Side Chains at a Minibinder's Interface with a Bacteriocin

The target is a bacterial protein identified as a bacteriocin, or possibly one domain of it. Its binding site is mostly helical, with an aromatic patch surrounded by charged side chains, many of them positive.

Target sequence: MTDFSAENINQALLELENKLDGEARTHFSSLPPSHKKEWLRYINEAKKDETKLRRLEKMKADLLRR

The starting minibinder, 79 residues long: SDENDTEEERQRRAATFVQMFLEDQNPEDIAKLSEEEFRAEIRRLFELFPGVPPEARREIEANAIRRWEAAKAARAAAQ

In silico complex, binder last:
């Protein structure tokens, strides 16, 4: 789906992190890289922006259930 | 590094993502697929999120097929 390069994956992870703030961002930043990549994959597989936003909210809710 | 998950945790997380992906599918879109095409999509998801144990895989597939059947029935009723 996305490019194969590690730099493109890392850029996408940075952009995902930048959509977060507060406690959710702190929790995301502390996730193992494999967990971050799974969330990225889940969100980016959506084609419609509204689905991407819904999946982002699922991630936020999961991060905040601590 | 980040390799601290137990095998069980990795398996559960993979299953969770496959489940979330399947539950988010648009019923109108999946209703257009044949059973063979839909089962191929399910297999692709298990490859995208590998490591789901066989028992969980069977349960996820059964639930997905029920959802696909409901979507087909709803489409037929609306036609």
């Amino acid at each position: 789906m996305t490019d194969f390069s590690a730099e493109n994956i890392n850029q996408a992870l940075l952009e995902l992190e930048n959509k977060l703030d507060g406690e959710a961002r702190t929790h995301f930043s502390s996730l193992p890289p494999s967990h971050k990549k799974e969330w990225l994959r889940y969100i980016n597989e959506a084609k419609k922006d509204e689905t991407k936003l819904r999946r982002l909210e699922k991630m936020k809710a999961d991060l905040l259930r601590r | 590094s980040d390799e601290n998950d137990t095998e069980e945790e990795r398996q559960r997380r993979a299953a969770t993502f496959v489940q979330m992906f399947l539950e988010d599918q648009n019923p109108e879109d999946i209703a257009k697929l044949s059973e063979e095409e839909f089962r191929a999509e399910i297999r692709r998801l298990f490859e995208l999120f590998p490591g789901v144990p066989p028992e969980a895989r069977r349960e996820i597939e059964a639930n997905a097929i029920r959802r696909w059947e409901a979507a087909k029935a709803a489409r037929a009723a609306a036609q």

On the target, W39 and Y42 form the aromatic patch, with H35, E38, R41, E45, R55 and K58 around it. The binder meets them mainly through its first helix and the end of its third. All structures and binding effects here are model predictions, and experiments might show something different.

What happens if the mutation F49L shrinks the binder residue just past the third helix?

Result: Predicted binding is weaker than for the starting design, which remains the current lead. F49 rests against target R41 and Y42, while the leucine candidate cannot be placed reliably. A flat ring probably fits these neighbors better than a branched chain.

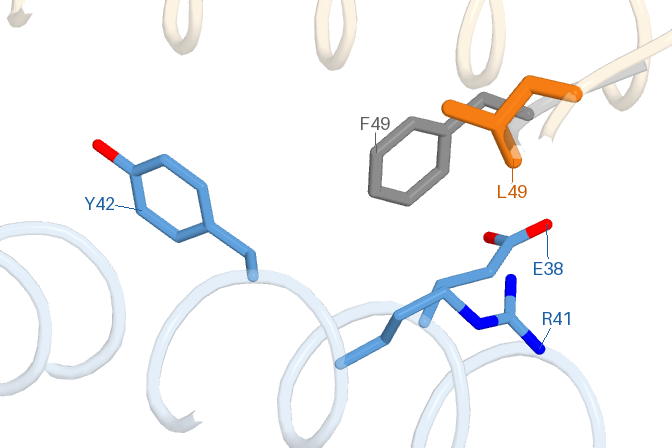
F49L overlaid on the earlier pose near target E38, R41 and Y42, with the old side chain gray, the new one orange and target residues blue. Only one of the repeated predictions is pictured each time, with dashes for its possible hydrogen bonds; only those that persist from model to model count as bonds in the text.

How does D5N, in the binder's opening loop, fare together with F17I in its first helix?

Result: The pair is predicted to be deleterious. D5 hydrogen-bonds to target H35, and F17 lies across target E38, W39 and Y42. No dependable complex emerges, and the cost could come from either mutation.

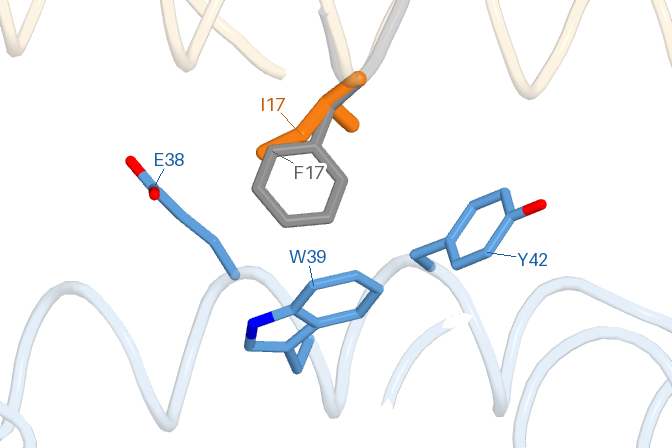
F17I overlaid on the earlier pose, beside target E38, W39 and Y42.

Can F21M and L48I, both hydrophobic replacements, serve in the first and third helices?

Result: Predicted affinity is lower. In the current lead, F21 contacts target Y42, E45 and R55, while L48 meets target R41 and E45. The candidate's placement is uncertain, but shape may matter at one or both positions.

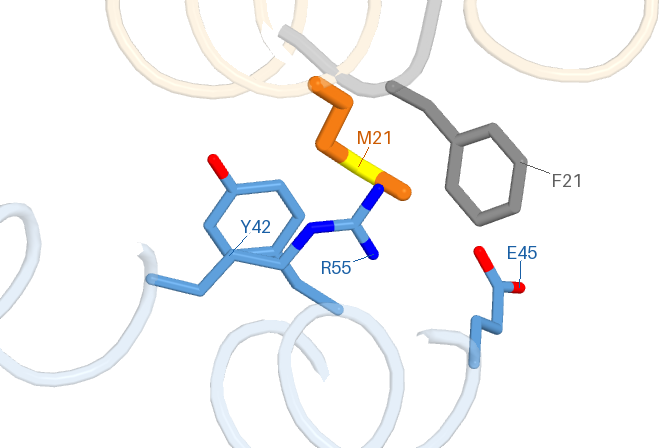
F21M with target Y42, E45 and R55.

What if D24W puts a large aromatic ring near the end of the first helix?

Result: This is predicted to be harmful. D24 hydrogen-bonds to target Y42 and forms salt bridges with target R55 and K58. Tryptophan has no negative charge to offer them, which, along with its bulk, may explain why no clear binding arrangement appears.

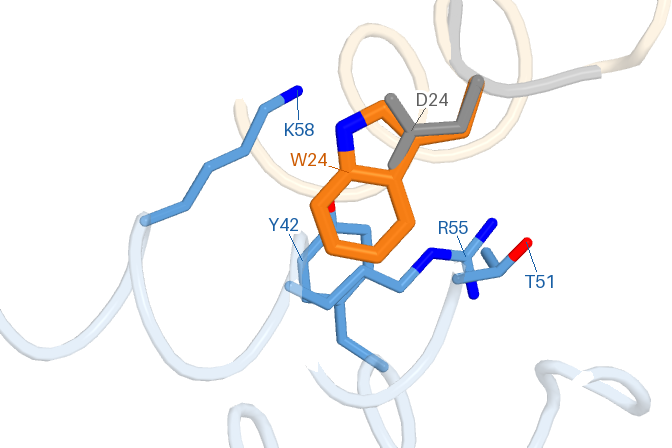
D24W overlaid on the earlier pose, among target Y42, T51, R55 and K58.

What comes of adding charges through Q19K, in the first helix, and P53D, in a loop?

Result: The combination is predicted to be neutral, and it is not kept. Neither position holds a lasting contact with the target before or after, which fits the lack of effect.

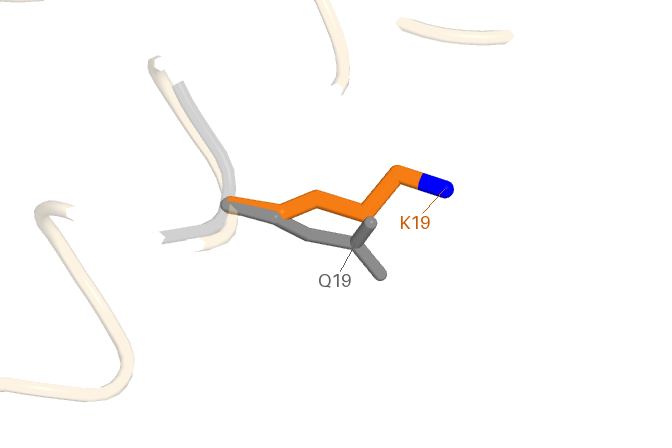
Q19K, with no target residue near enough to draw.

And N26D, which turns an amide into an acid in the loop after the first helix?

Result: Predicted binding is much stronger, and this candidate becomes the current lead. N26 has no consistent partner, whereas D26 forms a salt bridge with target K48. The backbone of binder F21 also gains a hydrogen bond to target R55. The added charge seems to anchor the loop with almost no change in size.

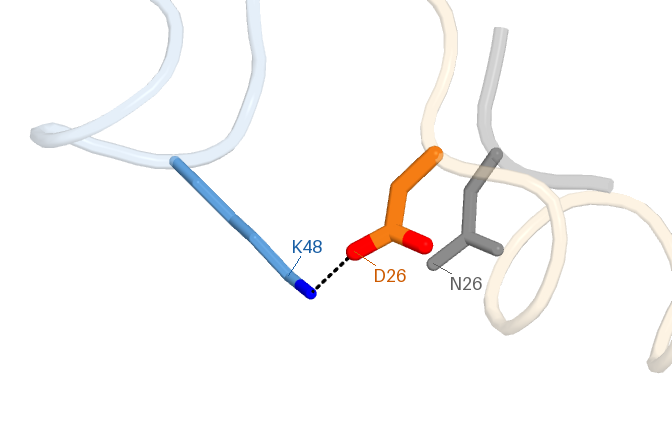
N26D with target K48.

With D26 in place, what do the nonpolar mutations D2M, in the opening loop, and R13V, in the first helix, do?

Result: Together they are predicted to be strongly deleterious. D2 only grazes target P32, but R13 lies against target H35 and E38, making a hydrogen bond to the former and a salt bridge to the latter. The new complex is poorly defined. Losing arginine is the likelier cause, though it is not tested alone.

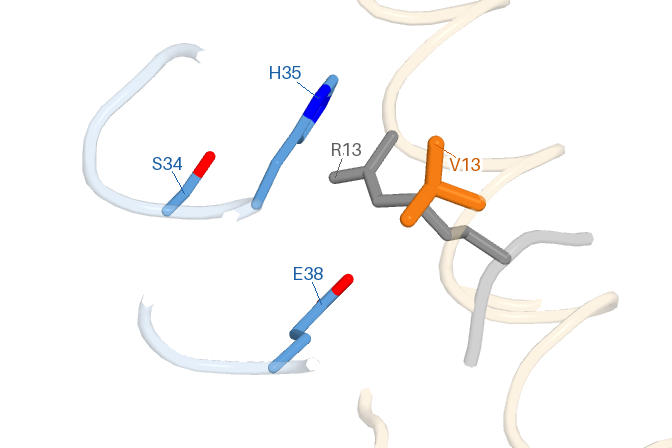
R13V with target S34, H35 and E38.

Suppose D5S shortens a loop side chain while M20D adds an acid to the first helix: what follows?

Result: Predicted affinity is far lower, with no trustworthy placement. D5 hydrogen-bonds to target H35, and M20 covers target W39 and Y42. Burying a charge against those rings is plausibly costly, although D5S may contribute.

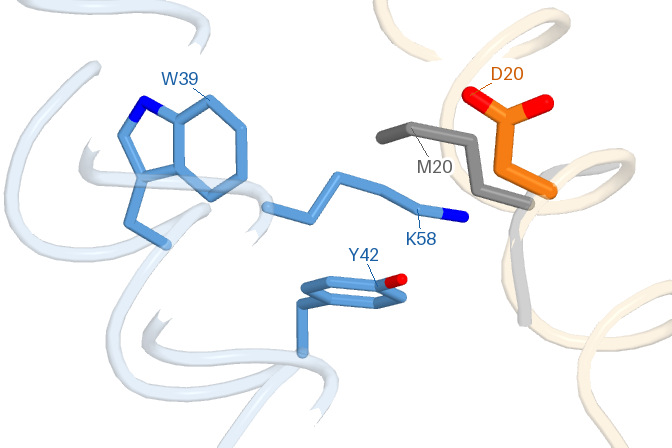
M20D overlaid on the earlier pose, beside target W39, Y42 and K58.

What about M20L alone, which keeps that position hydrophobic?

Result: It too is predicted to be very harmful. Methionine fits against target W39 and Y42, whereas the leucine candidate finds no convincing fit. Hydrophobicity is apparently not enough, and the patch may need methionine's flexible, unbranched reach.

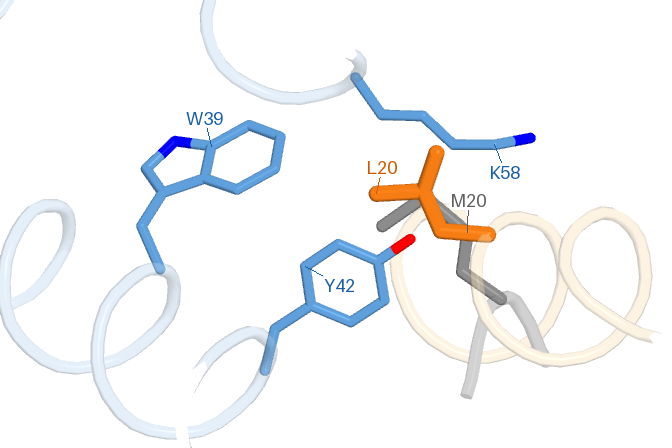
M20L with target W39, Y42 and K58.

How does D24Q do, offering a polar but uncharged side chain?

Result: Predicted binding is much weaker, and the binder's position becomes uncertain. Glutamine could in principle hydrogen-bond to target Y42, but cannot replace the salt bridges to target R55 and K58. Taken with D24W, this suggests a need for a short, acidic residue.

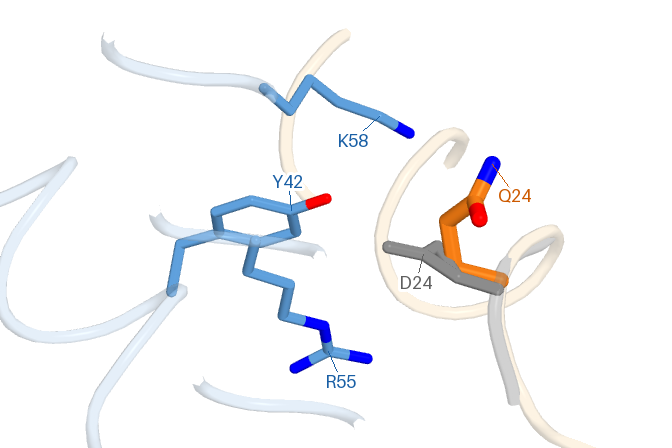
D24Q overlaid on the earlier pose, near target Y42, R55 and K58.

What if both phenylalanines of the first helix turn polar, through F17R and F21S?

Result: The pair is predicted to be highly deleterious. R17 still touches target W39 and Y42 but loses E38. S21 trades the ring's packing for a hydrogen bond to target E45 and keeps the backbone bond to R55. Binder M20 and D24 gain packing against target K58 and R55 respectively, while binder E41 comes near the like-charged target E45. Lost aromatic packing and that repulsion may outweigh the gains.

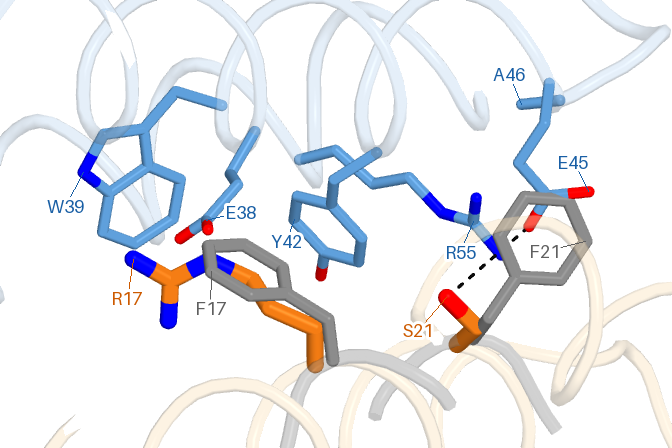
F21S and F17R with target E38, W39, Y42, E45, A46 and R55.

How does F21S fare when paired instead with R44K, in the third helix?

Result: Predicted affinity is higher, and both mutations join N26D in the current lead. S21 keeps the backbone hydrogen bond to target R55, while K44 gives up arginine's salt bridge to target E45. Elsewhere, binder M20 reaches target K58, binder E41 forms a salt bridge with target K47, and binder L45 settles against target E45. The helices may seat better, but neither mutation can take sole credit. The comparison also points to F17R as the previous candidate's likely problem.

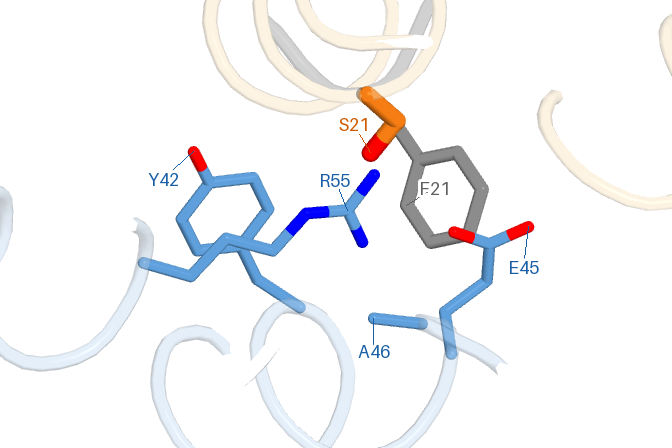
F21S with target Y42, E45, A46 and R55.

From here, what is the effect of F17L together with A31G in the second helix?

Result: This candidate is predicted to bind more weakly. L17 touches target E38, W39 and Y42 just as F17 does, and position 31 has no regular target partner in either form. The contacts alone do not explain the drop.

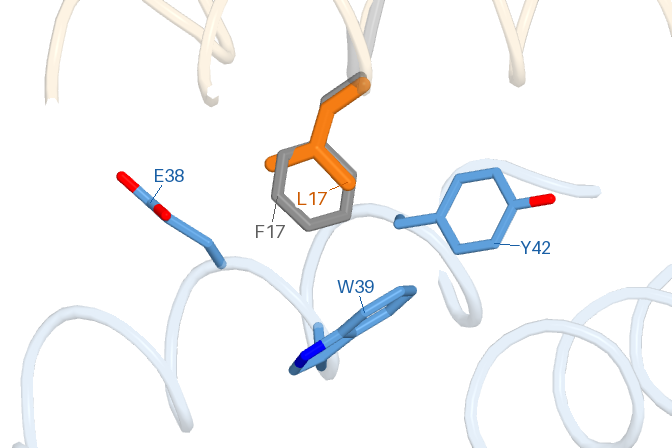
F17L with target E38, W39 and Y42.

What do S1V, at the binder's tip, and F49N, after the third helix, bring?

Result: Predicted affinity is much lower. S1 merely brushes target P32, a contact valine loses. F49 lies against target E38, R41 and Y42, whereas N49 only hydrogen-bonds to R41. Binder S21 gains a hydrogen bond to target E45, but these polar contacts apparently cannot replace the ring, a reading consistent with F49L.

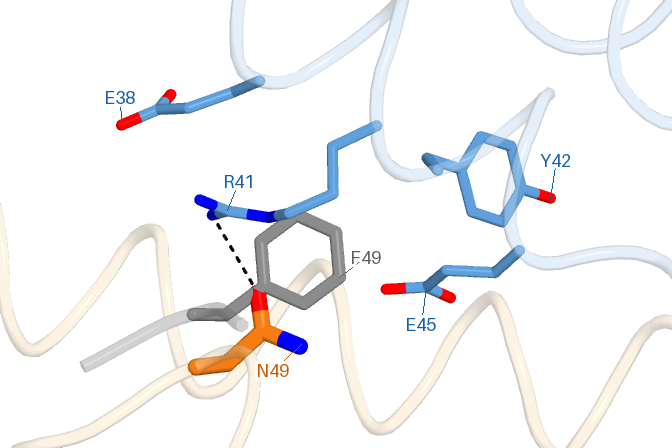
F49N with target E38, R41, Y42 and E45.

What happens when R13H and F17N place smaller polar residues on neighboring turns of the first helix?

Result: They are predicted to be severely harmful, and no reliable complex is modelled. The candidate changes both the arginine that holds target H35 and E38 and the ring that spans target E38, W39 and Y42, so their shares of the loss cannot be separated.

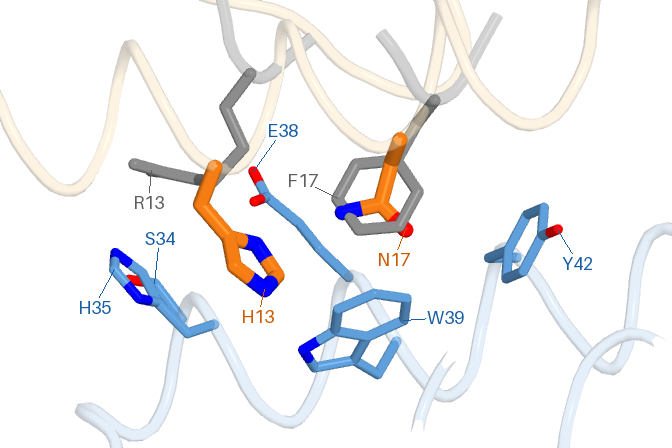
R13H and F17N with target S34, H35, E38, W39 and Y42.

What does F17L do on its own?

Result: It is predicted to be deleterious, so the current lead stands. Leucine again meets target E38, W39 and Y42, and binder D24 even gains packing against target K58. F17L is thus enough for a predicted loss without A31G. The contacts give no clear reason, though the broader ring may fill the space more closely.

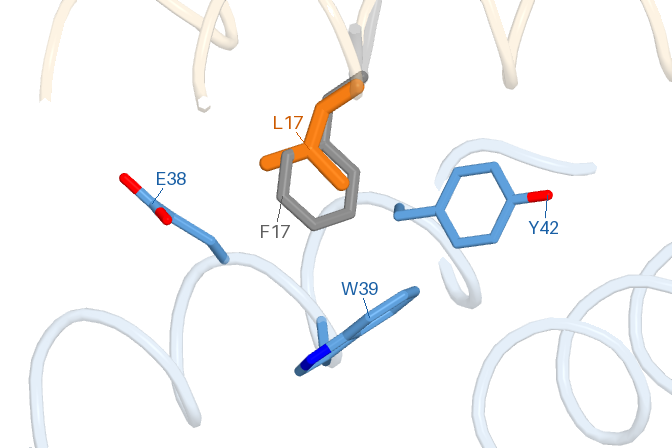
F17L beside target E38, W39 and Y42.

The best design overall carries F21S, N26D and R44K. Its predicted binding is much stronger than that of the starting design, and its interface is modelled with confidence.

Final sequence: SDENDTEEERQRRAATFVQMSLEDQDPEDIAKLSEEEFRAEIRKLFELFPGVPPEARREIEANAIRRWEAAKAARAAAQ

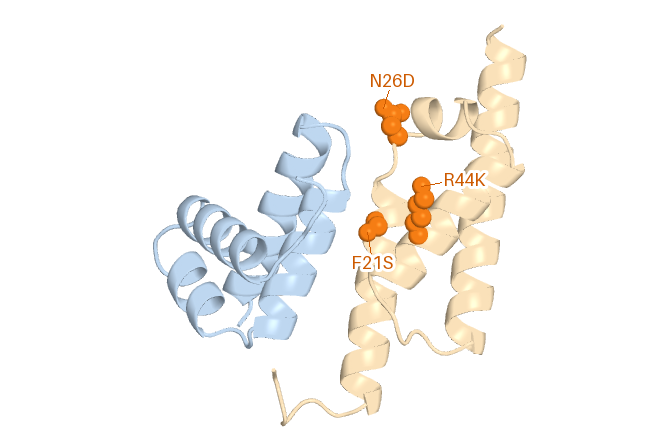
The whole final complex, with the target pale blue, the binder pale orange and side chains that differ from the start as orange spheres.

What, then, does this target want? The predictions favor a hydrophobic center of particular shape: phenylalanine at binder position 17 and methionine at 20 over target W39 and Y42, with phenylalanine at 49 against target E38, R41 and Y42. Around it they favor complementary charges, with binder R13 facing target E38, binder D24 facing target R55, and binder D26 facing target K48. Binder D29 and E41 add salt bridges to target K48 and K47 respectively, and binder L45 and L48 lie against target E45. Position 21 can be a small serine, at least alongside K44, since its backbone makes the bond to target R55.

The predictions argue against removing the acid at binder position 24, replacing the rings at 17 and 49, or making the center polar, and, from paired mutations only, against giving up R13. Even leucine, a seemingly mild substitute, lowers predicted affinity at positions 17, 20 and 49.